Researcher: The target is ribosome hibernation promoting factor from Coxiella.

Target sequence: MHIQMTGQGVDISPALRELTEKKLHRIQPCRDEISNIHIIFHINKLKKIVDANVKLPGSTINAQAESDDMYKTVDLLMHKLETQLSKYKAKKGDHR

Starting minibinder sequence: SPELELLEIMIQALREASLAEAPYIVNFLAEDLLEAAQRGGERLRRARAFMEEMKGDPRAVVREKARQALREVQ

Backbone model:
Amino acid sequence: MHIQMTGQGVDISPALRELTEKKLHRIQPCRDEISNIHIIFHINKLKKIVDANVKLPGSTINAQAESDDMYKTVDLLMHKLETQLSKYKAKKGDHR
Amino acid sequence: SPELELLEIMIQALREASLAEAPYIVNFLAEDLLEAAQRGGERLRRARAFMEEMKGDPRAVVREKARQALREVQ
């Protein structure tokens, strides 16, 4: 799994980078099927926004989260990604 | 060691955190303590010692999470 992180108009602190990387490496389900993840951090007014693009075999998952705090936004994003990955797994398992 | 350097980065982030940031950073550190407990060693000793220190932190959310995390690793 290759992880790319981009800050658009914001710096990614070492703590934010390490927290995000560790959470992505623990993501389930289907972690071993993920080839690439691109994380984009940005701010619009007071909203701290994180976008994710996740490449899977035959599929791409896009997710976004926002809140008033960037660390909170990363946590929200991980929950959204895990929900979408669970849906991907369920569809794949239906035709074994 | 690289794992201890990452832990120290996160420890420093909690020390500098705003009240808005602190719950998410301390939750991350609590999860790290649980993982470290499975392996033991220097990482566990450092993570546990830090959480013991955080029981006296002036921020209530940090104190409560520290107490909870330490109970969970017994």

Modeller: Every structure and binding outcome here comes from prediction, and none has been measured.

Researcher: The first mutant changes the binder's aspartate 32 to glutamate. In helix 2, Asp32 forms a salt bridge with the target's Lys22. What does a longer acid do?

Modeller: It is predicted to bind far better than the starting design. Glu32 keeps the bridge to Lys22 and adds one to the target's Arg26, while the binder's Tyr24 gains contact with the target's Asp69. The extra methylene probably lets the carboxylate reach between the basic side chains. This mutant becomes the parent, the design on which substitutions are made and against which they are judged.

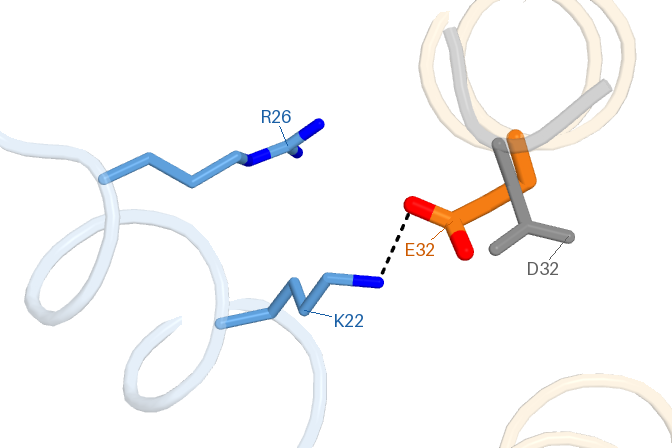
Aspartate 32 to glutamate, with the old side chain in gray, the new one in orange and the target's Lys22 and Arg26 in blue. Throughout, dashed lines are the polar contacts of just the one model drawn; a bond that most other predictions lack is treated as absent in the text.

Researcher: A turn along that helix, the binder's Glu35 also pairs with the target's Lys22 and Arg26. What about glutamate 35 to tryptophan?

Modeller: That mutant is predicted to bind worse, so the parent stays. Trp35 lies against Arg26 but cannot form salt bridges. The binder's Glu31 also loses its bridge to Arg26, and its Tyr24 leaves the target's Asp69. The bulky indole may fit awkwardly among these charged side chains.

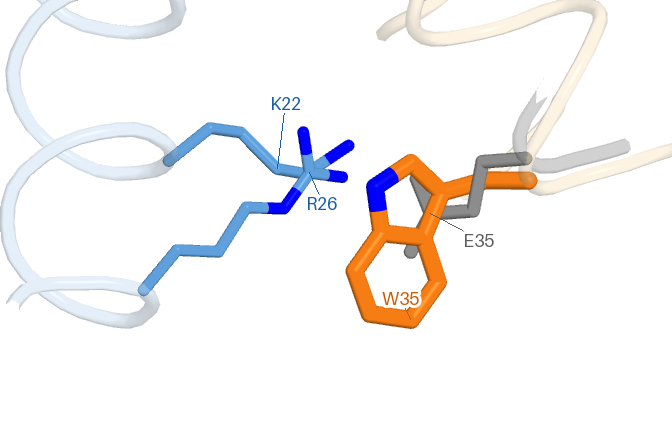
Glutamate 35 to tryptophan, beside the target's Lys22 and Arg26.

Researcher: The binder's Phe28, in helix 2, rests against the target's Leu19, Lys22 and Lys23. How does phenylalanine 28 to isoleucine fare?

Modeller: Predicted binding is far worse, and the binder has no reliable placement on the target, so there are no new contacts to describe. Isoleucine is hydrophobic, but it is shorter and branches near the backbone. It probably cannot cover the leucine and the lysines' hydrocarbon stems as a flat ring does.

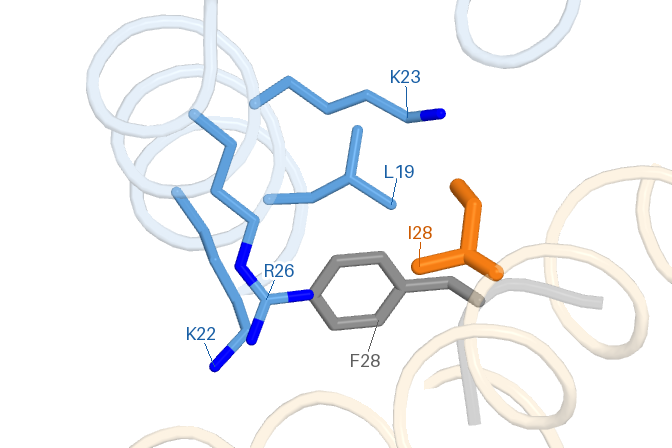
Phenylalanine 28 to isoleucine, with the target's Leu19, Lys22, Lys23 and Arg26.

Researcher: And phenylalanine 28 to methionine, offering that same patch a flexible chain?

Modeller: This too is predicted to bind far worse, with the arrangement of the complex left uncertain. Hydrophobic character alone seems insufficient, and the ring's breadth and rigidity may be what suits this surface. Phe28 stays.

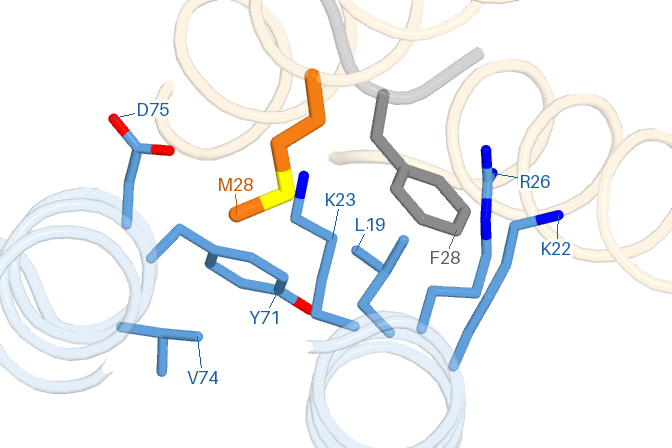
Phenylalanine 28 to methionine, among target residues including Leu19, Lys22, Lys23 and Tyr71.

Researcher: Ala20 sits in a binder loop and only grazes the target's Asp69. What happens with alanine 20 to isoleucine?

Modeller: The prediction is for worse binding, and alanine is retained. Ile20 does make fuller contact with Asp69, but pressing a hydrocarbon against a carboxylate may displace water from the charge without offering a polar partner in return.

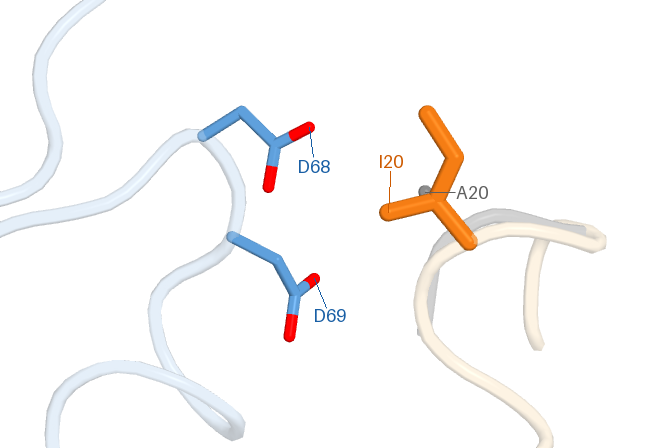
Alanine 20 to isoleucine, near the target's Asp68 and Asp69.

Researcher: In the binder's helix 4, Gln68 has no lasting contact with the target. Does glutamine 68 to glutamate matter?

Modeller: It is predicted to bind about as well as the parent and is not carried forward. Glu68 likewise stays clear of the target, which probably explains the tolerance. A salt bridge between the binder's Glu31 and the target's Lys23 disappears without evident cost.

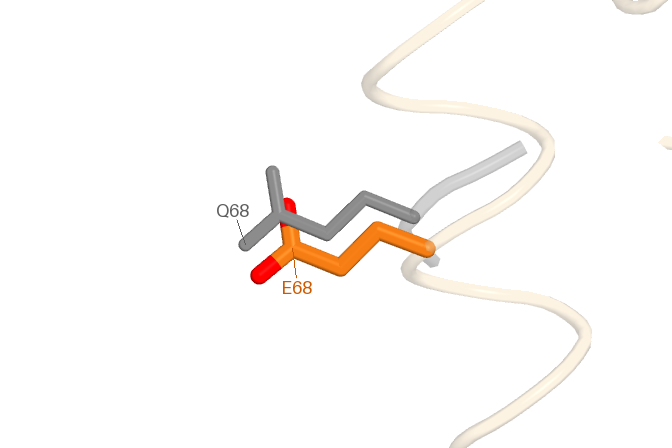
Glutamine 68 to glutamate, with no target residue near enough to draw.

Researcher: Back in helix 2, the binder's Ile25 leans on the target's Tyr71. What comes of isoleucine 25 to arginine?

Modeller: The mutant is expected to bind far worse, and no dependable docking emerges. Isoleucine gives the tyrosine ring a compact nonpolar partner, whereas arginine probably brings too much length and a charge that is costly to bury.

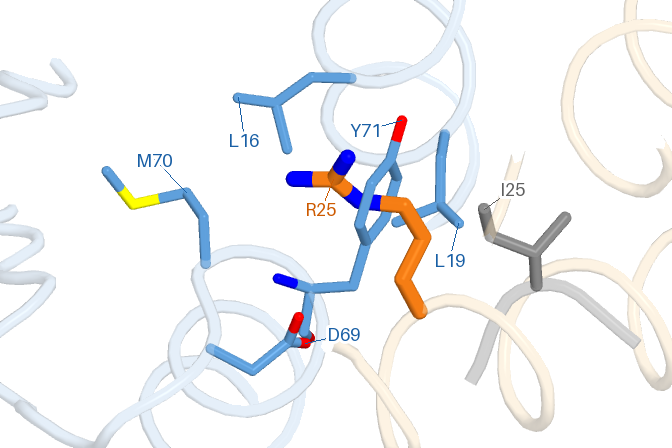
Isoleucine 25 to arginine, overlaid on the parent's pose, with target residues including Leu19, Asp69 and Tyr71.

Researcher: Helix 1 of the binder sets Ile9 against the target's Pro14, Ala15 and Glu18. How about isoleucine 9 to asparagine?

Modeller: Binding is predicted to be far worse. Asn9 still touches Glu18 and forms a hydrogen bond to it, but the contacts with Pro14 and Ala15 go, as does the bridge from the binder's Glu31 to the target's Lys23. A hydrogen bond that competes with water apparently cannot repay the lost nonpolar packing.

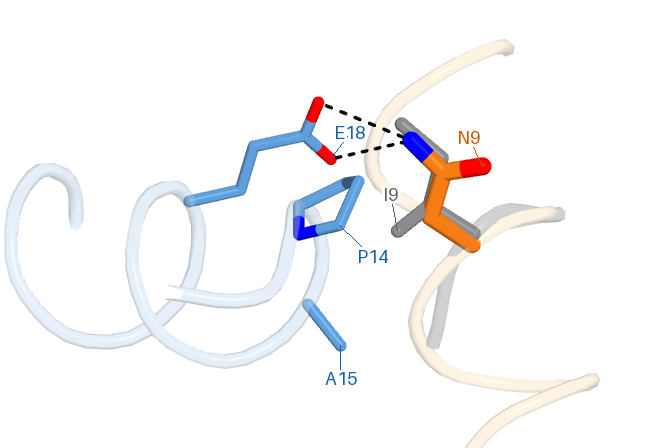
Isoleucine 9 to asparagine, facing the target's Pro14, Ala15 and Glu18.

Researcher: The binder's Tyr24, in helix 2, lies across the target's Asp69, Tyr71 and Lys72. What does tyrosine 24 to glutamine do?

Modeller: It is predicted to bind far worse, with no trustworthy position on the target. Glutamine can form hydrogen bonds, but it lacks the broad aromatic face that probably lets tyrosine span these residues.

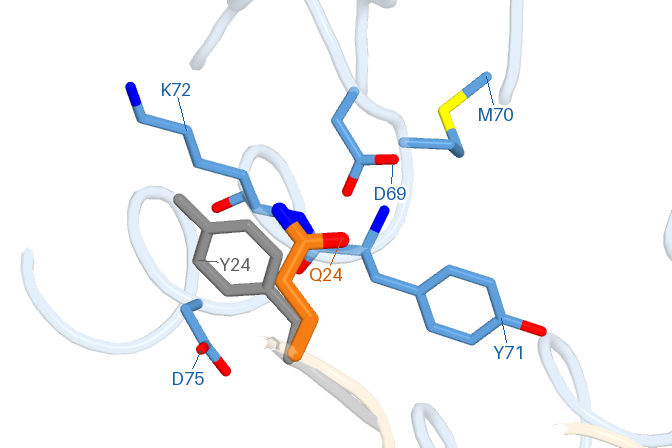
Tyrosine 24 to glutamine, overlaid on the parent's pose, with target residues including Asp69, Tyr71 and Lys72.

Researcher: Since that tyrosine touches the target's Lys72, an acid there would have a positive charge nearby. What about tyrosine 24 to glutamate?

Modeller: Again the prediction is far worse binding. The complex is too uncertain to show any pairing with Lys72. Losing the ring is the likely shared problem, and the target's nearby Asp69 and Asp75 may also repel an acid.

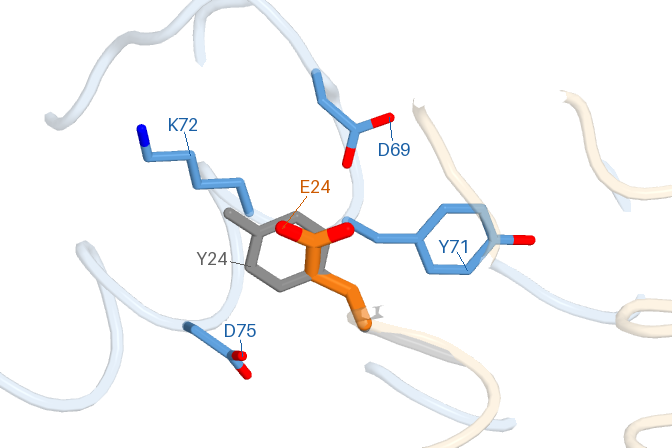
Tyrosine 24 to glutamate, overlaid on the parent's pose, with the target's Asp69, Tyr71, Lys72 and Asp75.

Researcher: Met10, in the binder's helix 1, nestles against the target's Ala15 and Leu19. How does methionine 10 to phenylalanine compare?

Modeller: Its predicted binding is far worse than the parent's. Phe10 keeps Leu19 and reaches the target's Glu18 and Lys22, but gives up Ala15. Elsewhere, the binder's Tyr24 loses touch with the target's Asp69. The rigid ring may be unable to settle where methionine does, shifting how the helices meet.

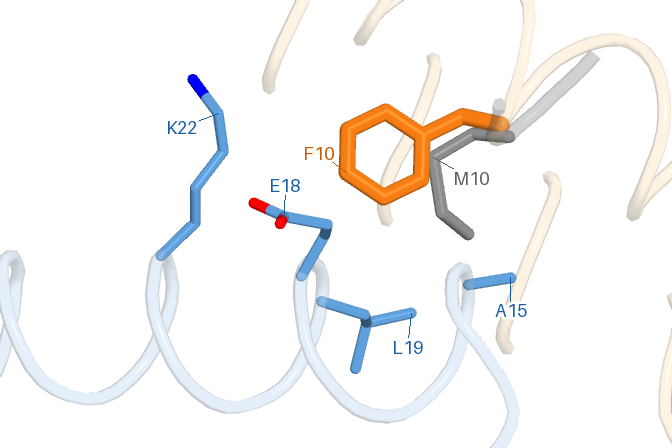
Methionine 10 to phenylalanine, with the target's Ala15, Glu18, Leu19 and Lys22.

Researcher: The binder's Glu21, in helix 2, touches the target's Tyr71 and sits near the like charge of its Asp69. What follows from glutamate 21 to leucine?

Modeller: Far worse binding is predicted, and the binder finds no convincing placement. Removing the repulsion is evidently not enough in itself. A branched, greasy side chain may be a poor neighbour for Asp69, which needs water or another polar partner.

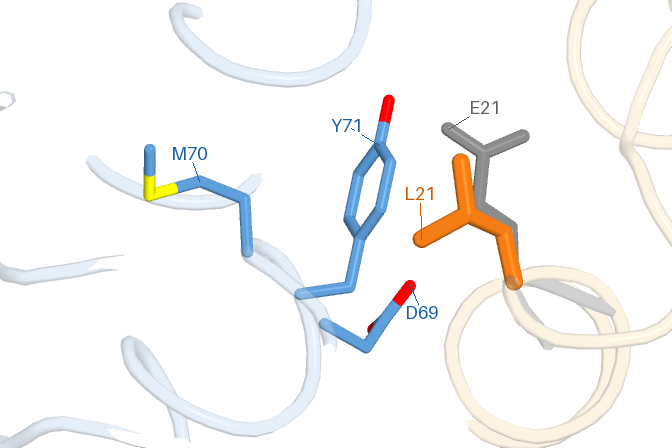
Glutamate 21 to leucine, overlaid on the parent's pose, with the target's Asp69, Met70 and Tyr71.

Researcher: Returning to the binder's Tyr24 and its contacts with the target's Asp69, Tyr71 and Lys72, what about tyrosine 24 to aspartate?

Modeller: That is also predicted to bind far worse, without a well-defined complex. The neutral amide and both acids fare alike at this position, which points to the missing aromatic surface more than to charge.

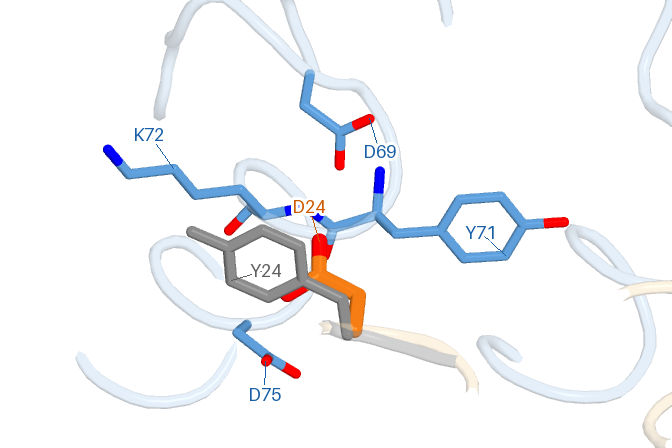
Tyrosine 24 to aspartate, overlaid on the parent's pose, with the target's Asp69, Tyr71, Lys72 and Asp75.

Researcher: Leucine branches farther from the backbone than isoleucine. How does phenylalanine 28 to leucine do, where the binder's ring meets the target's Leu19, Lys22 and Lys23?

Modeller: It comes out far worse in predicted binding, and its docking is unresolved. Like isoleucine and methionine, leucine seems unable to reproduce the ring's fit, so the parent keeps Phe28.

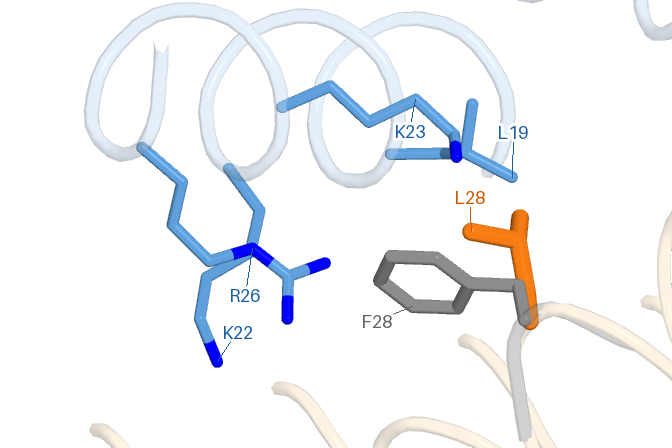
Phenylalanine 28 to leucine, overlaid on the parent's pose, with the target's Leu19, Lys22, Lys23 and Arg26.

Researcher: The parent still has Glu35 bridging to the target's Lys22 and Arg26. What is the call on glutamate 35 to tyrosine?

Modeller: Predicted binding is essentially unchanged, and glutamate stays. Tyr35 rests on Arg26 in place of the salt bridges. As with tryptophan, the binder's Glu31 parts from Arg26 and its Tyr24 from the target's Asp69, so those losses do not explain why the aromatics differ. The charge at position 35 appears replaceable, and the smaller ring may simply be easier to accommodate.

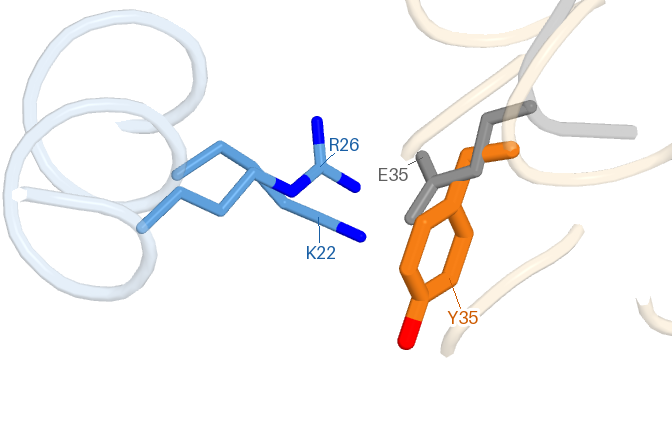
Glutamate 35 to tyrosine, beside the target's Lys22 and Arg26.

Researcher: What about glutamate 21 to serine, replacing the binder acid that touches the target's Tyr71 and lies close to its Asp69?

Modeller: This mutant is predicted to bind better and becomes the parent, carrying Ser21 along with Glu32. Ser21 forms a hydrogen bond to Asp69 and still touches Tyr71. The binder's Ala20 now settles against Asp69, while its Tyr24 trades that residue for the target's Asp75. Leucine also removes the charge, so the benefit probably comes from replacing repulsion with a small polar partner for the carboxylate.

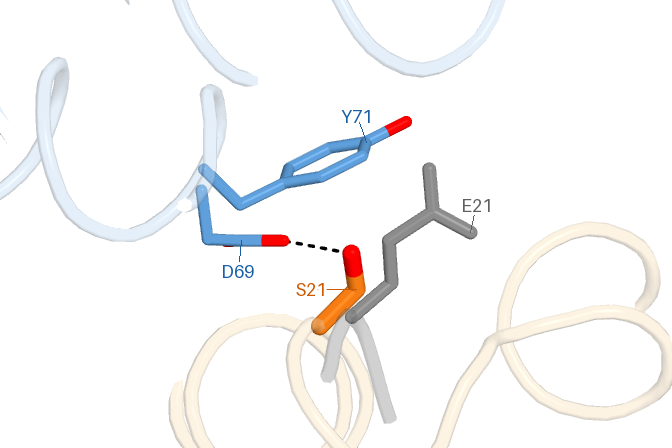
Glutamate 21 to serine, with the target's Asp69 and Tyr71.

Researcher: In this parent, Phe28 contacts the target's Leu19 and Lys22. What does phenylalanine 28 to glutamine give?

Modeller: It is predicted to bind worse, so Phe28 remains. Gln28 holds on to Leu19 but not Lys22. The binder's Glu32 also loses its bridge to the target's Arg26 and ends up near the like charge of the target's Glu18. The ring may thus help position its neighbours as well as cover the patch. Because the parent differs, the milder drop does not show that glutamine suits this site better than the hydrophobic replacements.

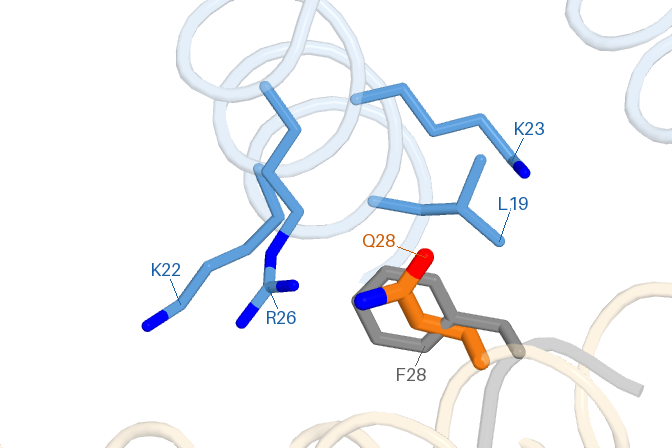
Phenylalanine 28 to glutamine, with the target's Leu19, Lys22, Lys23 and Arg26.

Researcher: Ala47, in the binder's helix 3, makes no persistent contact with the target. How does alanine 47 to leucine fare?

Modeller: Better binding is predicted, and the substitution is kept. Leu47 does not engage the target either, and the only contact change is that the binder's Glu35 loses its bridge to the target's Lys22. The contacts do not explain the gain. Leucine might improve packing between the binder's own helices, but that is conjecture.

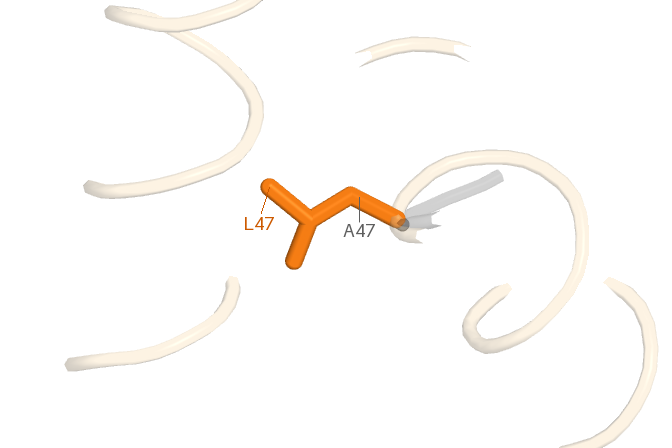
Alanine 47 to leucine, with no target residue near enough to draw.

Researcher: Which design comes out best overall?

Modeller: The one combining aspartate 32 to glutamate, glutamate 21 to serine and alanine 47 to leucine. It is predicted to bind far better than the starting design, and its interface is modelled with confidence.

Final sequence: SPELELLEIMIQALREASLASAPYIVNFLAEELLEAAQRGGERLRRLRAFMEEMKGDPRAVVREKARQALREVQ

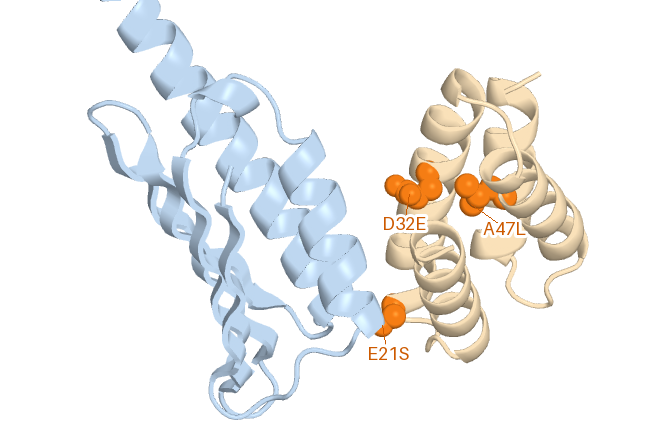
The whole final complex, with the target in pale blue, the binder in pale orange and the side chains that differ from the start as orange spheres.

Researcher: So what does this target want from a binder?

Modeller: The predictions favor a closely fitted nonpolar centre. On the binder, that means phenylalanine at 28 against the target's Leu19 and Lys22, tyrosine at 24 across its Tyr71, Lys72 and Asp75, and isoleucine at 25 on its Tyr71. From helix 1, the binder's Ile9 covers the target's Pro14 and Ala15, and its flexible Met10 fits against the target's Ala15, Glu18 and Leu19.

Around that centre, they favor polar groups of suitable reach. Glutamate at binder position 32 spans the target's Lys22 and Arg26, and serine at 21 offers a hydrogen bond to its Asp69. The binder's Glu31 and Glu35 add salt bridges to the same basic patch as Glu32, though position 35 tolerates tyrosine. Away from the interface, leucine at 47 is preferred to alanine for reasons that remain unclear.

The predictions argue against removing the binder's rings at 24 and 28, putting asparagine at 9 or arginine at 25, and adding aromatic bulk as phenylalanine at 10 or tryptophan at 35. They also disfavor larger hydrophobic side chains at 20 and 21, beside the target's Asp69.